Antibody Fv variants against a molybdopterin synthase sulfur carrier subunit

The target was the molybdopterin synthase sulfur carrier subunit from unclassified Candidatus Eisenbacteria: MRITVLFFAQARERAGRPSLALELPDGSRVADARAAIARRYPALEALWPHLALAVDGVLVSGDATLHTDAELALLPPVSGG

The starting binder was an antibody Fv: VH: QVQLVQSGAEVKKPGSSVKVSCKASGGDFSDFFLHWVRQAPGQGLEWIGRIIPLVGRTNYNQKFKGRATITADKSTSTAYMELSSLRSEDTAVYYCARQDVIKTLSLAYWGQGTLVTVSS VL: QIQLTQSPSSLSASVGDRVTITCSASSSVKGMYWYQQKPGKAPKAWIYYTSNLESGVPSRFSGSGSGTDYTLTISSLQPEDFATYYCQQYHSRGATFGGGTKVEIK

The site spanned target strand residues, including L6, F7, F8, E71 and L75, the helix residue R12, and loops around P18, D56 to L59, D69 and P76 to V78. Binder residues are marked HC or LC for the heavy or light chain and numbered sequentially along each; unmarked residues belong to the target. All structures and shifts in binding were computed, and none was checked by experiment. Each step was compared with the baseline, the best design up to that point.

Step 1 combined HC D31V and HC L105Q, and came out behind in the prediction. The swaps removed a charge from CDR-H1 and made a hydrophobic CDR-H3 position polar. Neither the start nor the variant could be placed reliably on the target, so contacts offered no explanation. The start remained the baseline.

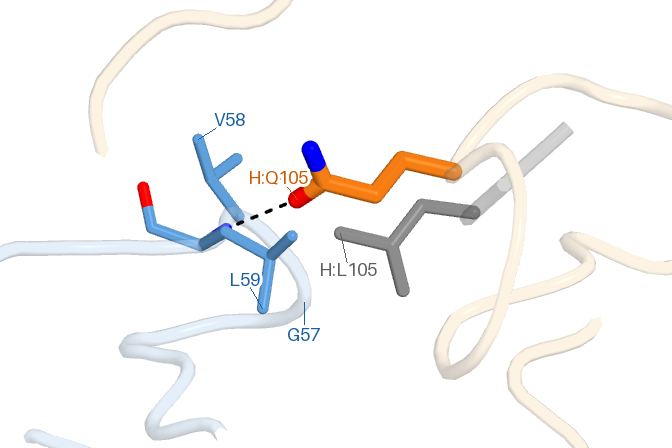
HC L105Q near target G57, V58 and L59, with the old side chain gray, the new one orange and target residues blue. Each close-up shows one of several predicted models, with close polar atoms joined by dashes; some don't hold up in repeat predictions, and the text doesn't count them.

Step 2, HC L54M, was predicted to improve binding and became the baseline. The Fv now had a well-defined position, with the CDR-H2 methionine against F7, F8, R12 and P18. Longer and more flexible than leucine, methionine probably followed this uneven, largely nonpolar surface more closely.

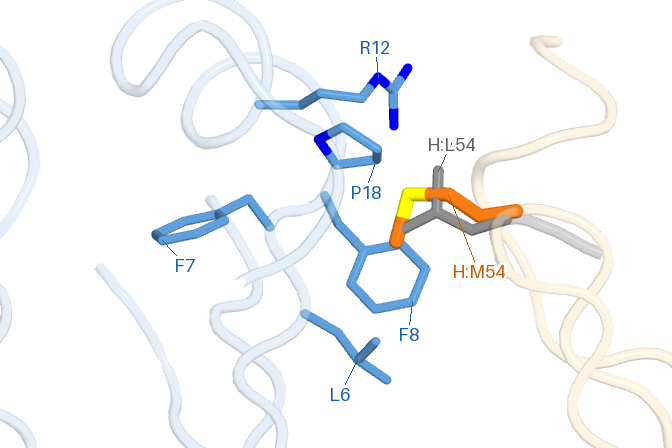
HC L54M with target F7, F8, R12 and P18.

With LC R93Q in step 3, predicted affinity decreased sharply. The CDR-L3 arginine had lain against D56 and E71, forming a salt bridge to D56 and a hydrogen bond to the D69 backbone. With glutamine, the placement of the Fv became uncertain, suggesting that this side chain could not replace those links. The arginine stayed.

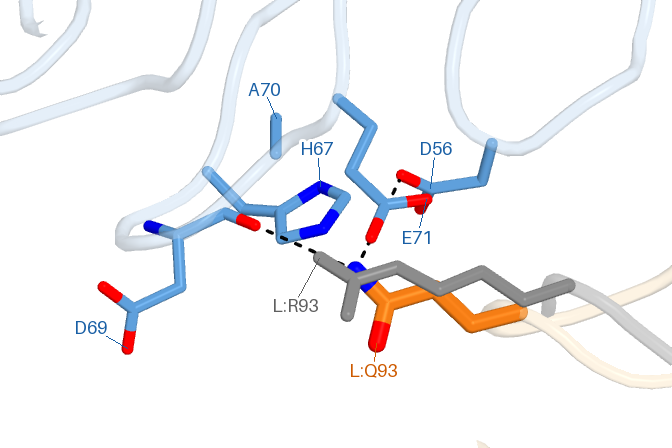
LC R93Q with target D56, D69 and E71.

Step 4 paired HC I52V with LC Y90F and came out ahead in the prediction. In CDR-H2, isoleucine had only grazed L6, F8 and E71, whereas valine settled against L6, as did HC F33. LC position 90 skimmed G57 and V58 with or without its hydroxyl. The smaller valine may have allowed closer seating, though the swaps were not separated. Both were kept.

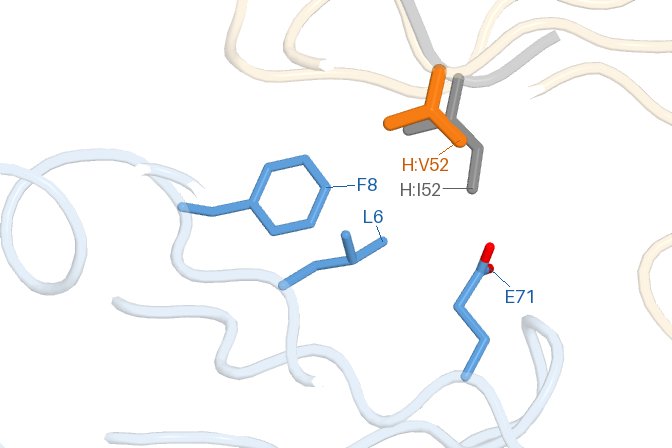
HC I52V with target L6, F8 and E71.

HC V55F and LC R93K, in step 5, were predicted to impair binding severely and were dropped. The valine had rested on L6, and the arginine had reached D56, E71 and the D69 backbone; the variant gave no dependable complex. Keeping a positive charge did not protect this pair, but either the bulky ring or lysine's different hydrogen bonding could have been responsible.

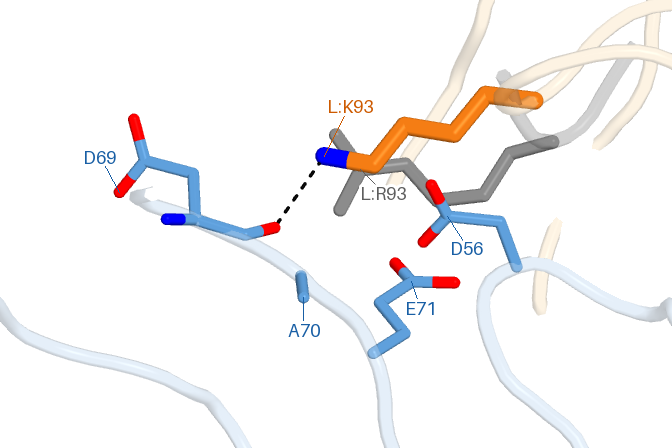
LC R93K with target D56, D69 and E71.

Step 6 introduced HC I102F and LC S92L, and predicted affinity increased. The CDR-H3 phenylalanine kept the isoleucine's contact with V78, while the CDR-L3 leucine exchanged a faint approach to D56 for contact with H67. HC D31 also met F8, and HC R57 lost its hydrogen bond to T4. Added nonpolar contact may have outweighed that loss, and both swaps entered the baseline.

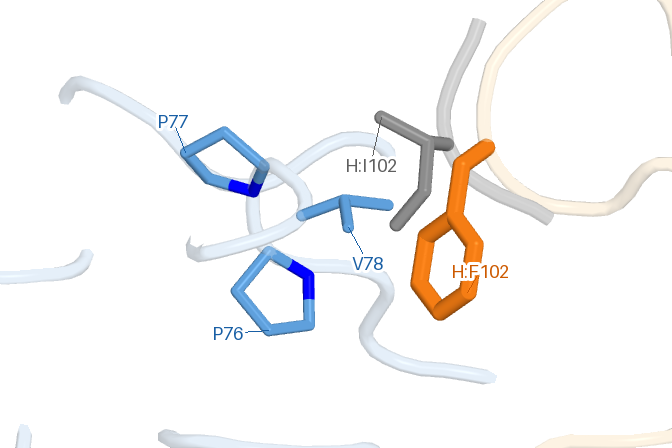
HC I102F with target P76, P77 and V78.

Step 7 brought together HC G27H, HC V52M and LC R93H, and fell far behind in the prediction. The glycine had made no lasting contact and the valine only marginal ones, but the arginine had held D56, E71 and the D69 backbone. Its removal was a plausible cause, although three swaps and an unresolved binding mode left this open. None was retained.

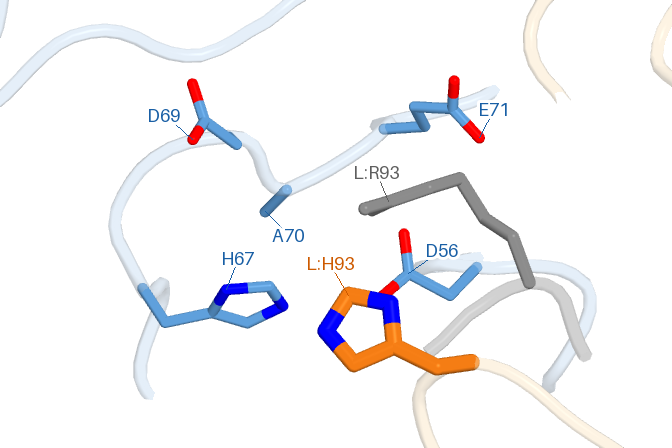
LC R93H with target D56, D69 and E71.

HC K103G, in step 8, left predicted affinity about the same. Neither residue engaged the target consistently, which fitted the indifference to losing this CDR-H3 side chain. Elsewhere, HC R57 regained its hydrogen bond to T4 and HC L105 left V58. The baseline kept its lysine.

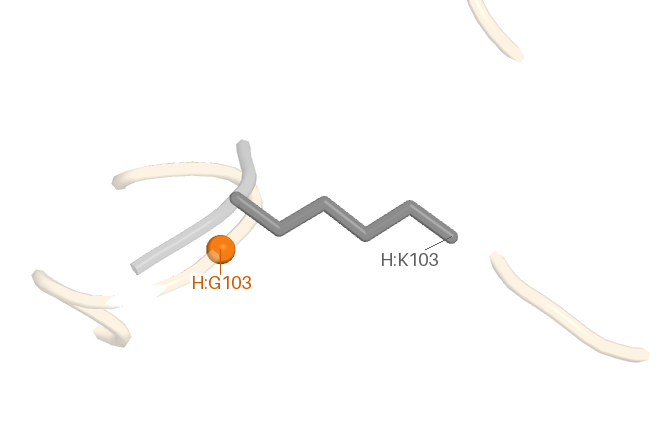
HC K103G, with no target residue near enough to be drawn.

In step 9, HC F33Y, HC Q99R and HC S106G together were predicted to improve binding. The tyrosine kept F8 but gave up L6. The arginine preserved the glutamine's hydrogen bond to the G57 backbone and also lay against that residue, whose lack of a side chain permits close approach. HC position 106 stayed out of steady contact. HC R57 gained a salt bridge to D69, while nonpolar contacts from HC V55, HC V101 and HC L105 to P18, L75 and V58, respectively, were lost. No single swap could be credited, and all three were carried forward.

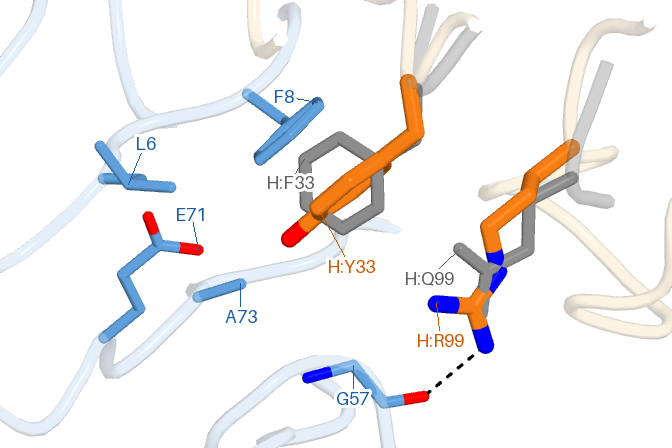
HC F33Y and HC Q99R with target L6, F8, G57 and E71.

Step 10 altered CDR-H2 with HC V52R, HC M54F and HC R57W, and predicted affinity decreased steeply. The methionine had covered F8 and P18, and HC R57 had touched T4 and formed salt bridges to D69 and E71. No reliable arrangement emerged for the variant. Added bulk and the removal of a well-placed charge probably disrupted the loop's fit, and the baseline stood.

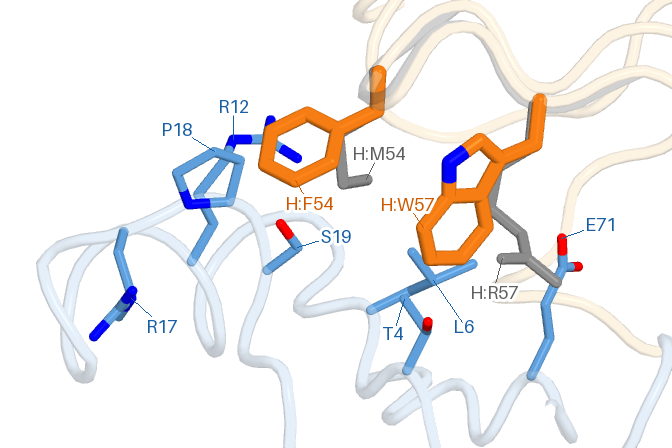
HC R57W and HC M54F laid onto the earlier design's pose, with target T4, L6, R12, P18 and E71.

Step 11, with HC D28N, HC S30N and LC F90Y, came out roughly level in the prediction and was not adopted. HC position 28 lost its salt bridge to R12, while the other two positions remained peripheral. HC R57 also lost its D69 salt bridge and close packing with E71. The contacts did not explain why these losses cost so little.

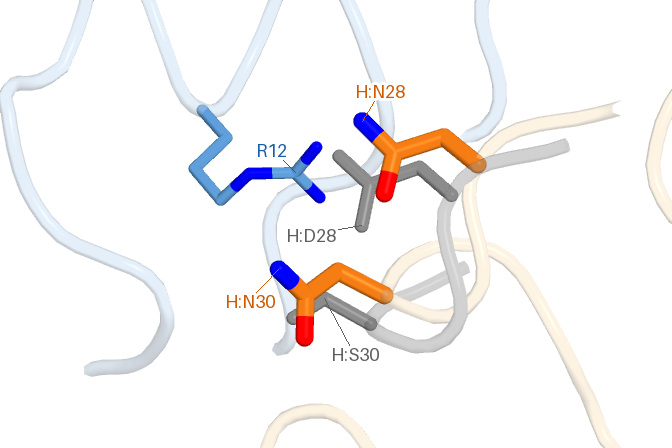
HC S30N and HC D28N with target R12.

Step 12 made the swaps HC Y33F, HC V52L and LC Y49F, which were predicted to impair binding. The HC ring still met F8, the leucine pressed against L6, and the LC ring made firmer contact with L59. However, HC D31 slipped off A9 and HC R57 lost its salt bridge to D69. Tighter local packing may have come at the expense of other contacts. The set was discarded.

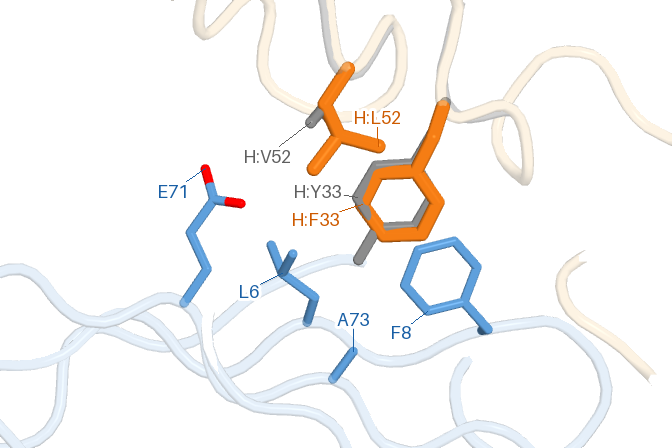
HC Y33F and HC V52L with target L6, F8 and E71.

HC S30R, HC L105F and LC L92D, in step 13, came out ahead in the prediction and formed the new baseline. The CDR-H3 leucine had touched L59 and L75, and the broader phenylalanine extended that footprint to A54 and G57. HC V52 closed on L6, and LC R93 gained a main-chain hydrogen bond with the D56 backbone. Against this, HC R30 lay along the positive R12, LC D92 sat near the negative D56, HC D31 left F8, and HC R57 loosened its hold on D69 and E71. The new packing and backbone bond plausibly outweighed these costs, but the result did not show that each swap helped.

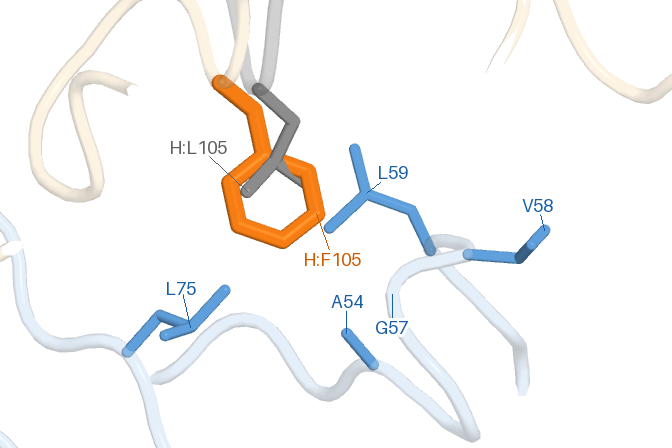
HC L105F with target A54, G57, L59 and L75.

Step 14 reversed a charge with HC R30D, and predicted affinity was essentially unchanged. Aspartate removed the like-charge pairing with R12 but only brushed R12 and F8, forming no salt bridge. Relief of repulsion and loss of packing may have cancelled, or the position may simply have mattered little. The arginine remained.

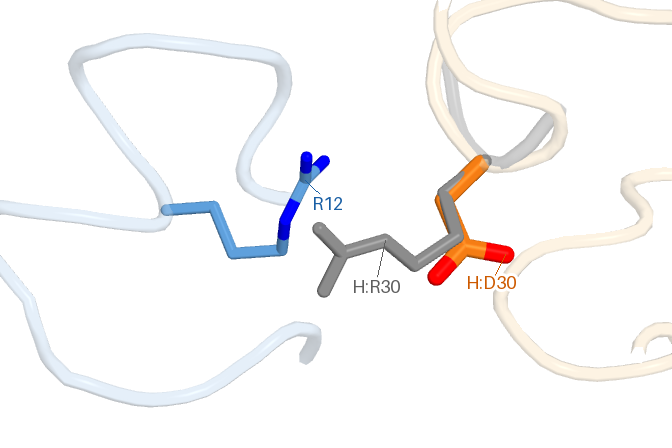
HC R30D with target R12.

In step 15, HC R30Y, HC D31Q and HC V55Y were predicted to impair binding greatly. HC Y30 still leaned on R12. The glutamine stayed against A9 but lacked the aspartate's salt bridge to R12 and hydrogen bond to the A9 backbone. HC Y55 met T4 and L6 where valine had met P18, while HC V52 lost L6 and HC M54 lost F7 and R12. Both the missing polar links and a displaced CDR-H2 could have contributed. The baseline was kept.

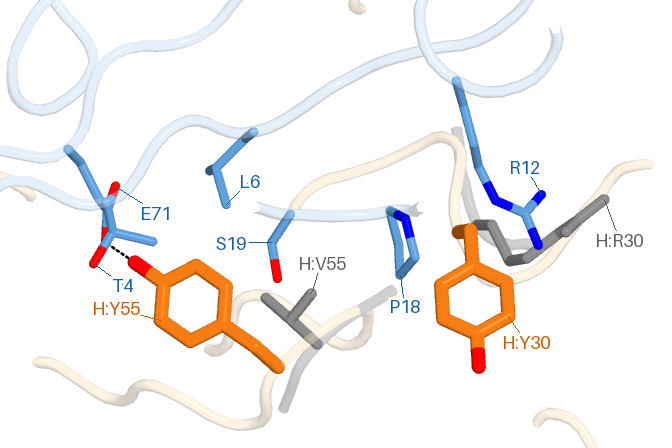
HC V55Y and HC R30Y with target T4, L6, R12 and P18.

Step 16 combined HC R50K with HC M54W and came out far behind in the prediction. Lysine preserved the salt bridge to E71, but tryptophan retained only P18, giving up F7, F8 and R12. A new contact between HC V55 and S19 did not compensate. The contacts suggested that the rigid ring fitted poorly, although it was not tested alone. Neither swap was kept.

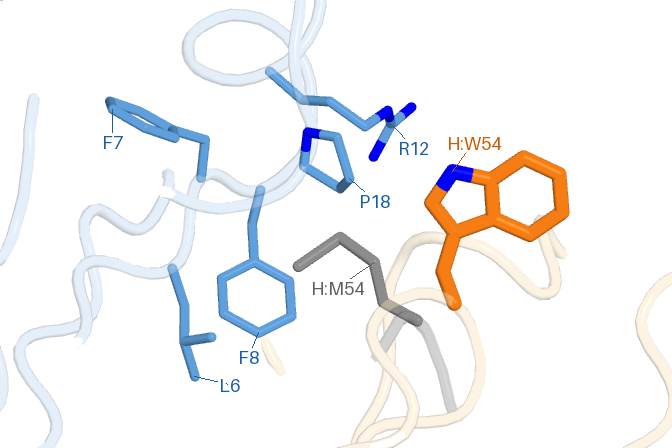
HC M54W with target F7, F8, R12 and P18.

With HC F105S and LC R93N in step 17, predicted affinity held about steady, so the baseline did not change. Serine gave up the ring's contacts with A54, G57, L59 and L75. Asparagine lost the D56 salt bridge and the D69 hydrogen bond, but stayed against D56 and E71, kept the main-chain bond, and added hydrogen bonds to D56 and the G57 backbone. HC K103 moved onto A52 and L59, while HC F102 left A9 and LC Y49 left L59. The new interactions may have balanced the losses; in this setting, LC position 93 did not need a positive charge.

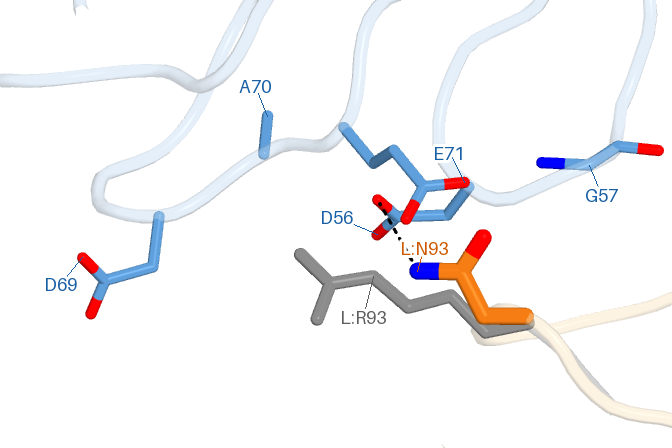
LC R93N with target D56, G57, D69 and E71.

The best design overall was that of step 13, far ahead of the start in the prediction: VH: QVQLVQSGAEVKKPGSSVKVSCKASGGDFRDFYLHWVRQAPGQGLEWIGRIVPMVGRTNYNQKFKGRATITADKSTSTAYMELSSLRSEDTAVYYCARRDVFKTFGLAYWGQGTLVTVSS VL: QIQLTQSPSSLSASVGDRVTITCSASSSVKGMYWYQQKPGKAPKAWIYYTSNLESGVPSRFSGSGSGTDYTLTISSLQPEDFATYYCQQFHDRGATFGGGTKVEIK

It differed from the start by HC S30R, HC F33Y, HC I52V, HC L54M, HC Q99R, HC I102F, HC L105F, HC S106G, LC Y90F and LC S92D.

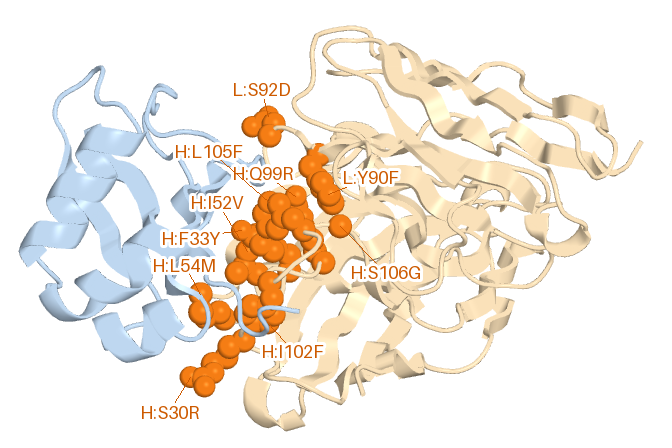
The whole final complex, with the target pale blue, the binder pale orange and side chains that differ from the start as orange spheres.

Taken together, the predictions favored flexible or compact hydrophobic residues in CDR-H2 against L6, F7, F8 and P18. HC M54 had the clearest support, as the only swap to improve the prediction on its own, and it was flanked by HC V52 and HC V55. Aromatic rings suited other parts of the surface, with HC Y33 on F8, HC F102 on A9 and P76, and HC F105 across A54, G57, L59 and L75, though each arrived with other swaps.

Around that core, the favored design placed acidic HC D31 at R12 and the A9 backbone, basic HC R50 and HC R57 at E71, and HC R99 at the G57 backbone. LC position 93 appeared to need a side chain that made polar links to the D56 loop, either arginine or, in one combination, asparagine. HC positions 28, 30 and 103 were more forgiving. The predictions argued against glutamine at LC position 93 and, on the weaker evidence of combined swaps, against lysine or histidine there, removing the acid at HC position 31, enlarging HC V52, or putting aromatic rings at HC positions 54, 55 and 57.